Engineer: The target is kynurenine formamidase: MRMIDLSHFIEEGMPQYPGQPEIKVERLVEVEKDGYQLTELKYVVHLGTHCDAPAHFIEKGDTIEKLPVDFYSGEAVIVDVPHLPDRLMRPELLEGVDLKEGDIVIFRTGMSKYWREEAYIKEFPYLTEELAHFLVDKKVKAIGLDTISPDPVETEDFPVHHVLLGNKVGIIENLTNLEAIDKKRFLFIALPLKIKGSDGSPVRAVAILE

The starting antibody Fv, numbered sequentially along each chain, is: VH: QVQLQESGPGLVKPSETLSLTCTVSGFSVSGKVVHWVRQAPGKGLEWLGVILRLGGTLYNTPFTSRLTISVDTSKNQFSLKLSSVTAADTAVYYCARSKDNSGFHWGQGTLVTVSS VL: EIVLTQSPDFQSVTPKEKVTITCRASQSVYSHLHWYQQKPDQSPKLLIKHTSTLESGIPSRFSGSGSGTDFTLTINSLEAEDAATYYCQQSDFFPYTFGQGTKLEIK

Computed backbone of the complex, before any changes:
């Protein structure tokens, strides 16, 4: 069994969706001075490698703690996203993919290499509404992205979030290290924190290879 | 029936801050995306920046240290501030909307002259 | 950033002739290219959105074509009121950018 970490560091100064509050990481006490170390985190649950619950966009949608523990985990398939001149991810990306009901679809765009660069926010590919509906129609369990969002940063309405979350298709954002996955299919694990009433959760996302 | 109207002082002294408002009628500014563009007299169009759904902003690189775009939902207005102005900042300033990336619909523009 | 280069910069044209203005992008903008008309002392006016879609209320003598990096605005049978400066604009990548403009005069 080989476990590959697919998660970014949670740290001050990490990339954020424009307009979200900045993370604060405060070491309250230190071992050398105080006999123990204690760290306080203050940040929105949609920072870094994280998952979205229906409550994020769906009125009266399920909060994170009400979802099955394996909502974001299961058999995953990698879909390689080539350079897209218009940045639009269309259903044609899935041509030739043996997609099965209940699959987690991981879109590998390569954007994670730009994690701390302006390009990560300004130049990422995103899903068309047609692709979102296609994934719902194929009964995909969840999608994973190595981008900050499945919708463009200039969106007002977040149509892809609404299509996916409104049909209980999970979203995992800000994955990294996807180039280390050398198989088309693998076991993907992302377990949310059991935060009562939350619209999402940070996760330690991993690929498990045999 | 949807209108965007820029307003501001018209004349600003060098080194001071240029402040403009974009007054909106026909819809609420809350959660809306608005762009700012300027045009120096006799020159082309220059994109300045945008305020996004959550109030975050993206600015054109030359302006990142001097430009602030904001929204005031209580007044139903967007605002632009450009600090440390010079004569090179003399232009007609526009606010503009683009729904679903479908091209800009422009306000009427307001001329700002930077002069002593 | 994506540079848009229009051709020509200036053209003096006779009414009723066909006018062609080109816009070349430094990298593909797919179909996210728009055309504006600007008359003296006026705001830009959207003519064509997404390469080829005519905006409501714009005369049918205006048309757009192209894809990727090469785009064309065409005015069939030019009219006197078409004397203006024309701009292309891309909305595919931030920062959004405009072409340098093409000024049309009637003679």
């Amino acid at each position: 069994m080989r476990m590959i970490d697919l998660s970014h560091f949670i740290e001050e100064g990490m990339p954020q969706y424009p307009g979200q509050p900045e993370i604060k990481v405060e070491r309250l006490v230190e071992v050398e001075k105080d006999g123990y170390q204690l760290t306080e985190l203050k940040y929105v649950v949609h920072l870094g490698t994280h998952c979205d619950a229906p409550a994020h966009f769906i009125e009266k949608g399920d909060t994170i703690e009400k979802l099955p523990v394996d909502f974001y985990s299961g058999e995953a398939v990698i879909v390689d996203v080539p350079h897209l001149p218009d940045r639009l991810m269309r259903p044609e990306l899935l041509e030739g993919v043996d997609l099965k009901e209940g699959d987690i679809v991981i879109f590998r765009t390569g954007m994670s290499k730009y994690w701390r660069e302006e390009a990560y926010i300004k130049e990422f590919p995103y899903l068309t509404e047609e692709l979102a509906h296609f994934l719902v129609d194929k009964k995909v369990k969840a999608i994973g992205l190595d981008t900050i969002s499945p919708d463009p940063v200039e969106t007002e309405d977040f149509p892809v979030h609404h299509v996916l979350l409104g049909n209980k298709v999970g979203i995992i954002e800000n994955l990294t290290n996807l180039e280390a996955i050398d198989k088309k299919r693998f076991l993907f694990i992302a377990l949310p924190l059991k935060i009562k009433g939350s619209d999402g959760s940070p996760v330690r996302a991993v690929a498990i290879l045999e | 029936q949807v209108q965007l109207q820029e307003s501001g002082p018209g004349l600003v002294k060098p080194s001071e801050t240029l402040s403009l408002t974009c007054t909106v009628s026909g819809f609420s500014v809350s959660g809306k995306v608005v762009h700012w563009v300027r045009q120096a007299p006799g020159k082309g169009l220059e994109w300045l920046g945008v305020i996004l759904r959550l109030g975050g902003t993206l600015y054109n690189t030359p302006f990142t240290s001097r430009l602030t775009i904001s929204v005031d939902t209580s007044k139903n207005q967007f605002s632009l501030k450009l600090s440390s102005v010079t004569a090179a900042d003399t232009a007609v300033y526009y606010c503009a909307r683009s729904k679903d990336n479908s091209g800009f619909h422009w306000g009427q523009g307001t001329l700002v002259t930077v002069s002593s | 950033e994506i540079v848009l280069t229009q051709s020509p910069d200036f053209q003096s044209v006779t009414p009723k002739e066909k006018v062609t203005i080109t816009c070349r992008a430094s990298q593909s903008v797919y179909s996210h290219l728009h055309w504006y008309q600007q008359k003296p002392d006026q705001s830009p006016k959207l003519l064509i959105k997404h390469t080829s879609t005519l905006e409501s209320g714009i005369p049918s003598r205006f048309s757009g074509s192209g894809s990727g990096t090469d785009f064309t605005l065409t005015i069939n049978s030019l009219e006197a009121e078409d004397a203006a400066t024309y701009y292309c604009q891309q909305s595919d990548f931030f920062p959004y950018t405009f072409g340098q403009g093409t000024k049309l005069e009637i003679k």

Analyst: All structures here, and all judgments of whether binding rises, falls or holds, are computed rather than measured.

Engineer: Would VH Leu58→Phe with VL Phe93→Arg make the binder better? The leucine only grazes target Lys122 and Val153, and the phenylalanine rests against target Glu123.

Analyst: Probably, yes, and this becomes the working design. VH Phe58 meets target Pro18 and Lys122, while VL Arg93 forms a salt bridge with Glu123, despite the target's positive Arg87 nearby. Fuller packing, charge pairing or both could explain the predicted gain.

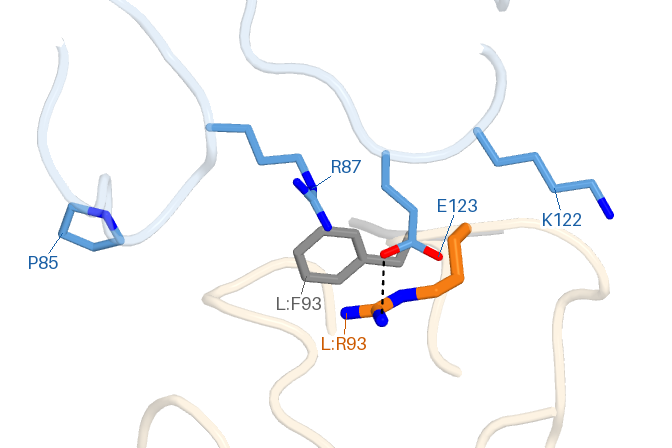
VL Phe93→Arg near target Arg87 and Glu123, with the old side chain gray, the new one orange and target residues blue. The close-ups each come from a single predicted structure, whose polar contacts are dashed; only those that persist from model to model count as bonds in the text.

Engineer: VL Tyr30 lies against target His83, Leu84, Pro85 and Arg87, and VL Ser31 shares a backbone hydrogen bond with Pro85. Is binding preserved with VL Tyr30→Lys and Ser31→Met?

Analyst: No, it's predicted to fall sharply. No reliable bound structure emerges, but a flexible lysine may be a poor substitute for a broad ring against this loop.

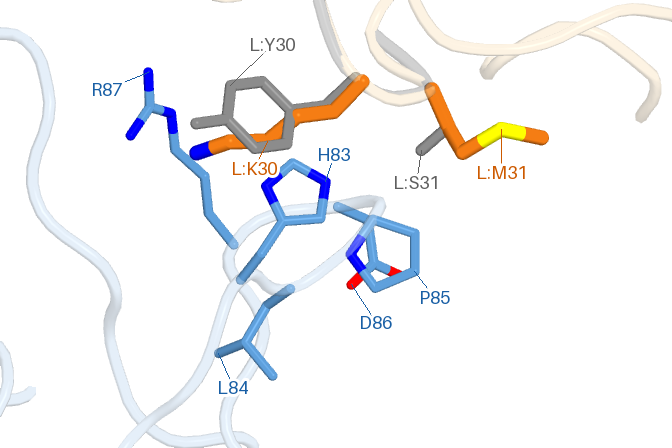
VL Tyr30→Lys and Ser31→Met beside the target loop from His83 to Arg87.

Engineer: Is VH Gly31→Asn with VL Tyr30→Glu worth pursuing for binding? The glycine just brushes target Glu156, and the tyrosine covers that same loop.

Analyst: No, it's expected to bind far worse, and its placement is uncertain. Glutamate removes the ring and might repel target Asp86, though the asparagine could also contribute.

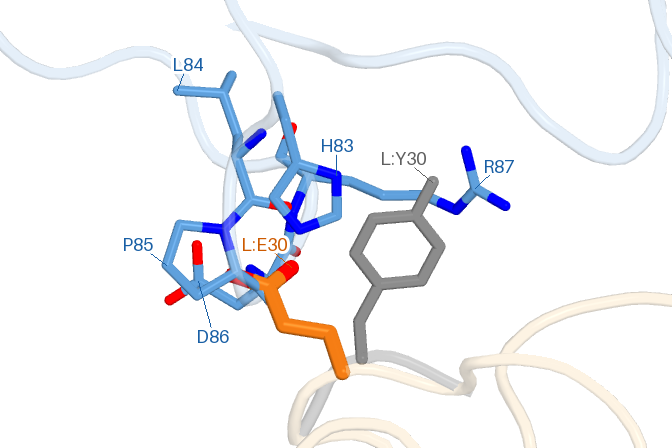
VL Tyr30→Glu with target Pro85, Asp86 and Arg87.

Engineer: VL His32 touches target Asp86 and Arg87, hydrogen-bonding to the Asp86 backbone, while VL Phe94 contacts target Lys122 and Glu154. Should VL His32→Asp with Phe94→Arg be considered a gain-of-binding variant?

Analyst: No, it loses much of its predicted binding. Without a trustworthy pose, I can only infer repulsion: the aspartate would sit near target Asp86, and the arginine near Lys122.

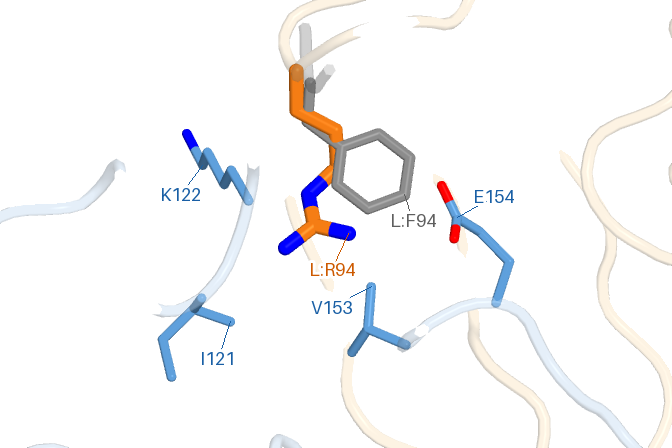
VL Phe94→Arg with target Lys122, Val153 and Glu154.

Engineer: Can you tell me whether VH Arg53→Gln with VL Arg93→Glu improves or worsens binding? VH Arg53 contacts target Phe158 and Glu156, hydrogen-bonding to the latter's backbone, and VL Arg93 pairs with target Glu123.

Analyst: It worsens predicted binding greatly, leaving no dependable pose. Both edits take positive charge away from acidic neighbours, and the glutamate probably turns a salt bridge into a repulsion.

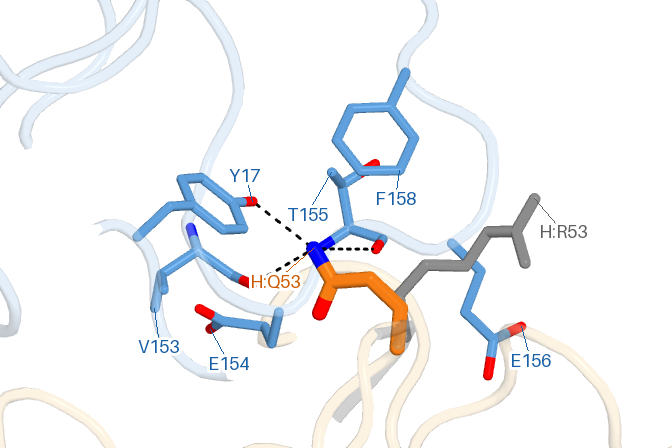
VH Arg53→Gln near target Glu156 and Phe158.

Engineer: Would VH Phe58→Trp with VL Tyr30→Arg make the binder better? The phenylalanine sits against target Pro18 and Lys122, and the tyrosine against the target's Pro85 loop.

Analyst: Probably not; it looks far worse. The new contacts can't be assigned, but tryptophan may be too bulky, and VL position 30 again trades a ring for a charge.

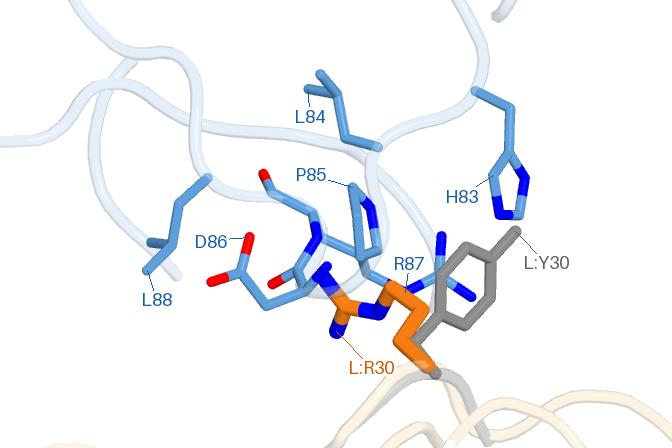
VL Tyr30→Arg alongside target His83 through Leu88.

Engineer: Is binding preserved if that same VL Tyr30→Arg comes with VH Arg97→Lys instead? VH Arg97 makes a salt bridge with target Glu156.

Analyst: No, computed binding is heavily reduced, with no convincing arrangement. Every variant charging VL position 30 has fared badly, which suggests the ring matters, although each carries a second edit.

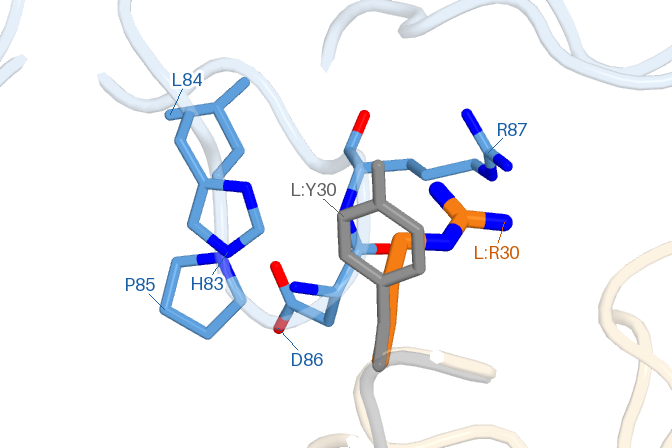
VL Tyr30→Arg facing target His83 through Arg87.

Engineer: Is the combination of VH Lys32→Arg, VH Arg97→Lys and VL Tyr30→Phe worth pursuing? Both VH residues contact target Glu156, and the tyrosine lines the Pro85 loop.

Analyst: No, it's predicted to bind much worse, even though both new VH residues form salt bridges with Glu156. VL Phe30 touches target Pro85 and Asp86, but not His83, Leu84 or Arg87. In VL, Ser31 also loses its backbone bond, His32 leaves target Arg87, and Arg93 loses packing against target Glu123. A loosened VL grip may be the cause, but no single edit can be blamed.

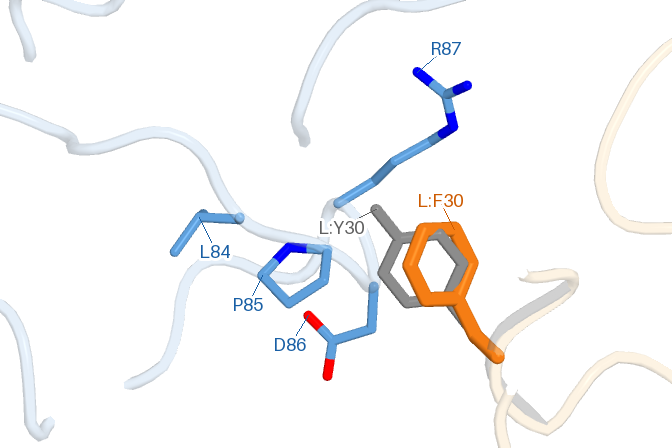
VL Tyr30→Phe with target Leu84, Pro85, Asp86 and Arg87.

Engineer: VH Leu52 touches target Pro18, and VH Leu54 touches target Tyr17 and Gly19. Should VH Leu52→Met with Leu54→Tyr count as a gain-of-binding variant?

Analyst: No, the modelled loss is large, and the pose is unresolved. This target loop may suit compact leucines better than longer or bulkier side chains.

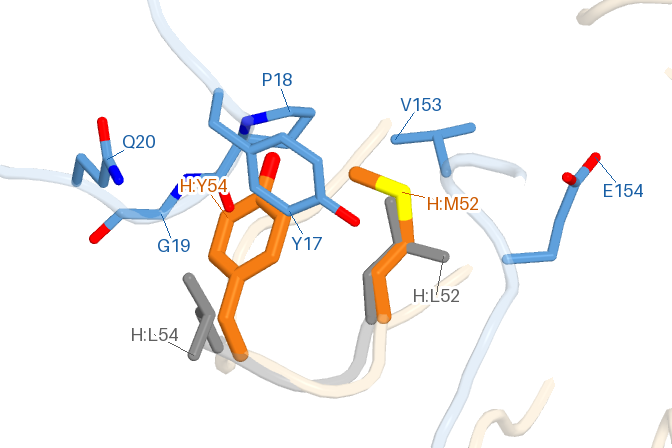
VH Leu52→Met and Leu54→Tyr near target Tyr17, Pro18 and Gly19.

Engineer: Does VH Arg53→Pro with VH Asn101→Arg improve or worsen binding? Arg53 holds target Glu156 and Phe158, whereas Asn101 has no consistent partner.

Analyst: It improves predicted binding, and both edits enter the working design. VH Pro53 still touches target Glu156. VH Arg101 lies against target Tyr126 and forms a salt bridge with Glu154, though close to Arg87, and VH Leu52 now reaches Glu154 too. The new bridge plausibly helps, and arginine at VH position 53 appears dispensable in this pairing.

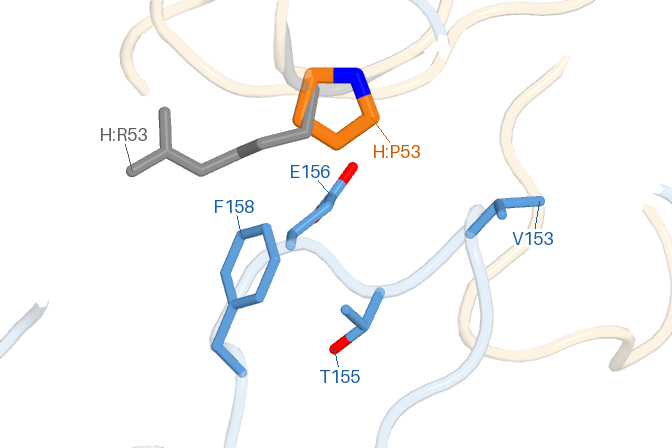
VH Arg53→Pro beside target Thr155, Glu156 and Phe158.

Engineer: Would VH Val33→Leu, VH Asp100→His and VL Tyr30→Phe make the binder better? The valine contacts target Glu154 and Glu156, its backbone hydrogen-bonding to Glu156. The aspartate has no stable contact, and the tyrosine still covers the Pro85 loop.

Analyst: Probably, yes, and all three carry forward. VH Leu33 keeps the backbone bond and the Glu154 contact. VH His100 hydrogen-bonds to target Tyr126 and nestles against Pro152 and Glu154. VL Phe30 touches target Pro85 and Asp86, while VH Phe58 trades target Pro18 for Ile121 and Val153. Replacing an idle acid near an acidic loop may be what helps. Since VL Phe30 also appears in a losing variant, it may simply be tolerated.

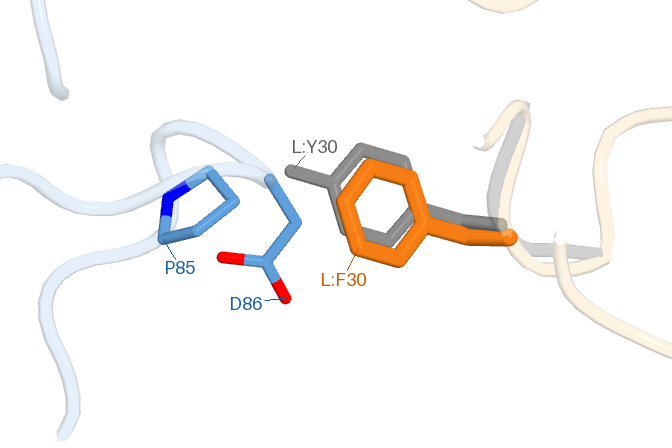
VL Tyr30→Phe with target Pro85 and Asp86.

Engineer: Is binding preserved with VH Gly55→Glu, VH Phe58→Trp and VL Phe94→Tyr? The glycine skims target Pro18 and Gly19, Phe58 meets target Ile121, Lys122 and Val153, and Phe94 meets target Glu154.

Analyst: No, it's predicted to drop steeply, with no credible pose. Both variants containing VH Trp58 do badly, hinting at crowding, but replacing glycine could also strain its loop.

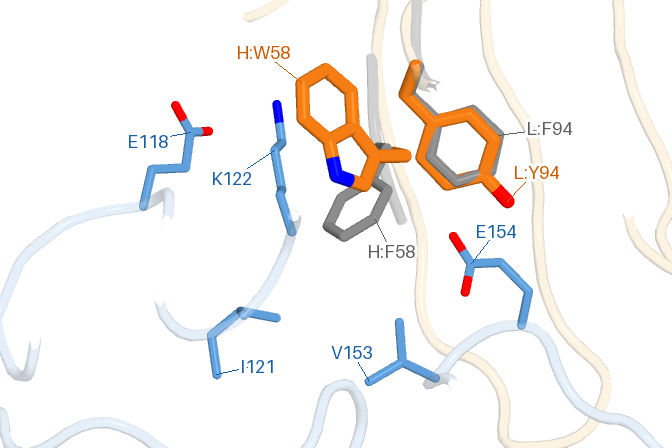
VH Phe58→Trp and VL Phe94→Tyr among target Ile121, Lys122, Val153 and Glu154.

Engineer: Is VH Pro53→Glu with VL Phe94→Tyr worth pursuing? The proline lies along target Glu154, Thr155 and Glu156, and the phenylalanine against Glu154.

Analyst: No, expected binding is far weaker. The geometry is uncertain, but a glutamate beside two target glutamates would likely be repelled.

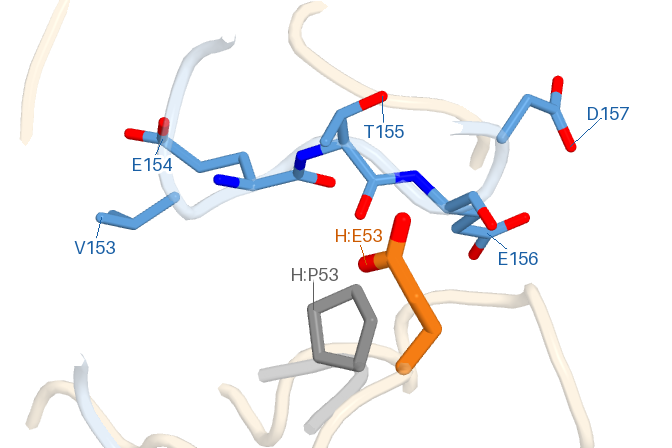
VH Pro53→Glu near target Glu154, Glu156 and Asp157.

Engineer: Should VH Val34→Trp with VL Phe94→Tyr be considered a gain-of-binding variant? The valine makes no lasting target contact, and the phenylalanine still rests on target Glu154.

Analyst: Yes, it gains predicted binding and becomes the working design. VL Tyr94 keeps the packing and adds a hydrogen bond to Glu154, which VH Leu52 no longer touches. That bond may help, suggesting that the earlier Tyr94 variants suffer from their other edits. VH Trp34 has no regular target partner, so contacts don't explain any part it plays.

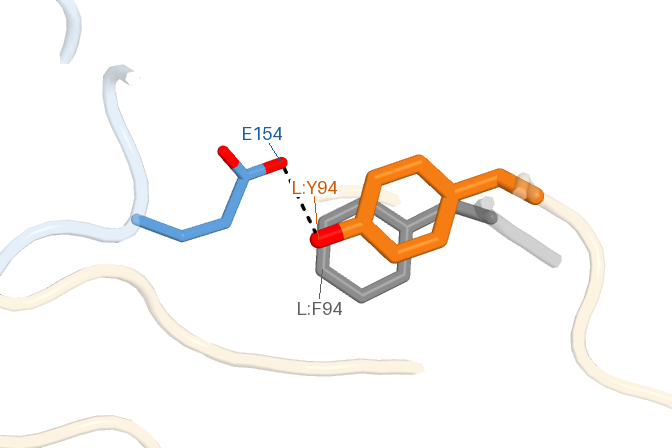
VL Phe94→Tyr beside target Glu154.

Engineer: Which design is best overall?

Analyst: This one, predicted to be far better than the start. It carries VH Leu33, Trp34, Pro53, Phe58, His100 and Arg101, with VL Phe30, Arg93 and Tyr94: VH: QVQLQESGPGLVKPSETLSLTCTVSGFSVSGKLWHWVRQAPGKGLEWLGVILPLGGTFYNTPFTSRLTISVDTSKNQFSLKLSSVTAADTAVYYCARSKHRSGFHWGQGTLVTVSS VL: EIVLTQSPDFQSVTPKEKVTITCRASQSVFSHLHWYQQKPDQSPKLLIKHTSTLESGIPSRFSGSGSGTDFTLTINSLEAEDAATYYCQQSDRYPYTFGQGTKLEIK

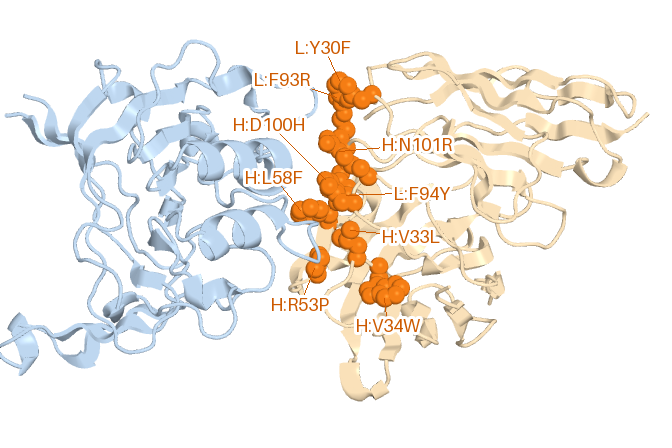
The whole final complex, with the target pale blue, the binder pale orange and side chains that differ from the start as orange spheres.

Engineer: What does this target want from a binder?

Analyst: The predictions favor hydrogen-bond donors and positive charge around the target's acidic loop: VH Arg97 and the VH Leu33 backbone for Glu156, and VL Tyr94 for Glu154, with VH Lys32 and Pro53 packed alongside. VH His100 and Arg101 hydrogen-bond to target Tyr126, with Arg101 ending up bonded to the Asp86 backbone rather than Glu154.

Around these, they favor leucines at VH 52 and 54, glycine at VH 55 bonding to the target's Gly19 backbone, phenylalanine at VH 58, and an aromatic ring at VL 30 against target Pro85. They disfavor charge at VL 30, acids facing the target's acids, and extra bulk at VH 54 or 58. Because the edits always come in groups, each preference remains an inference.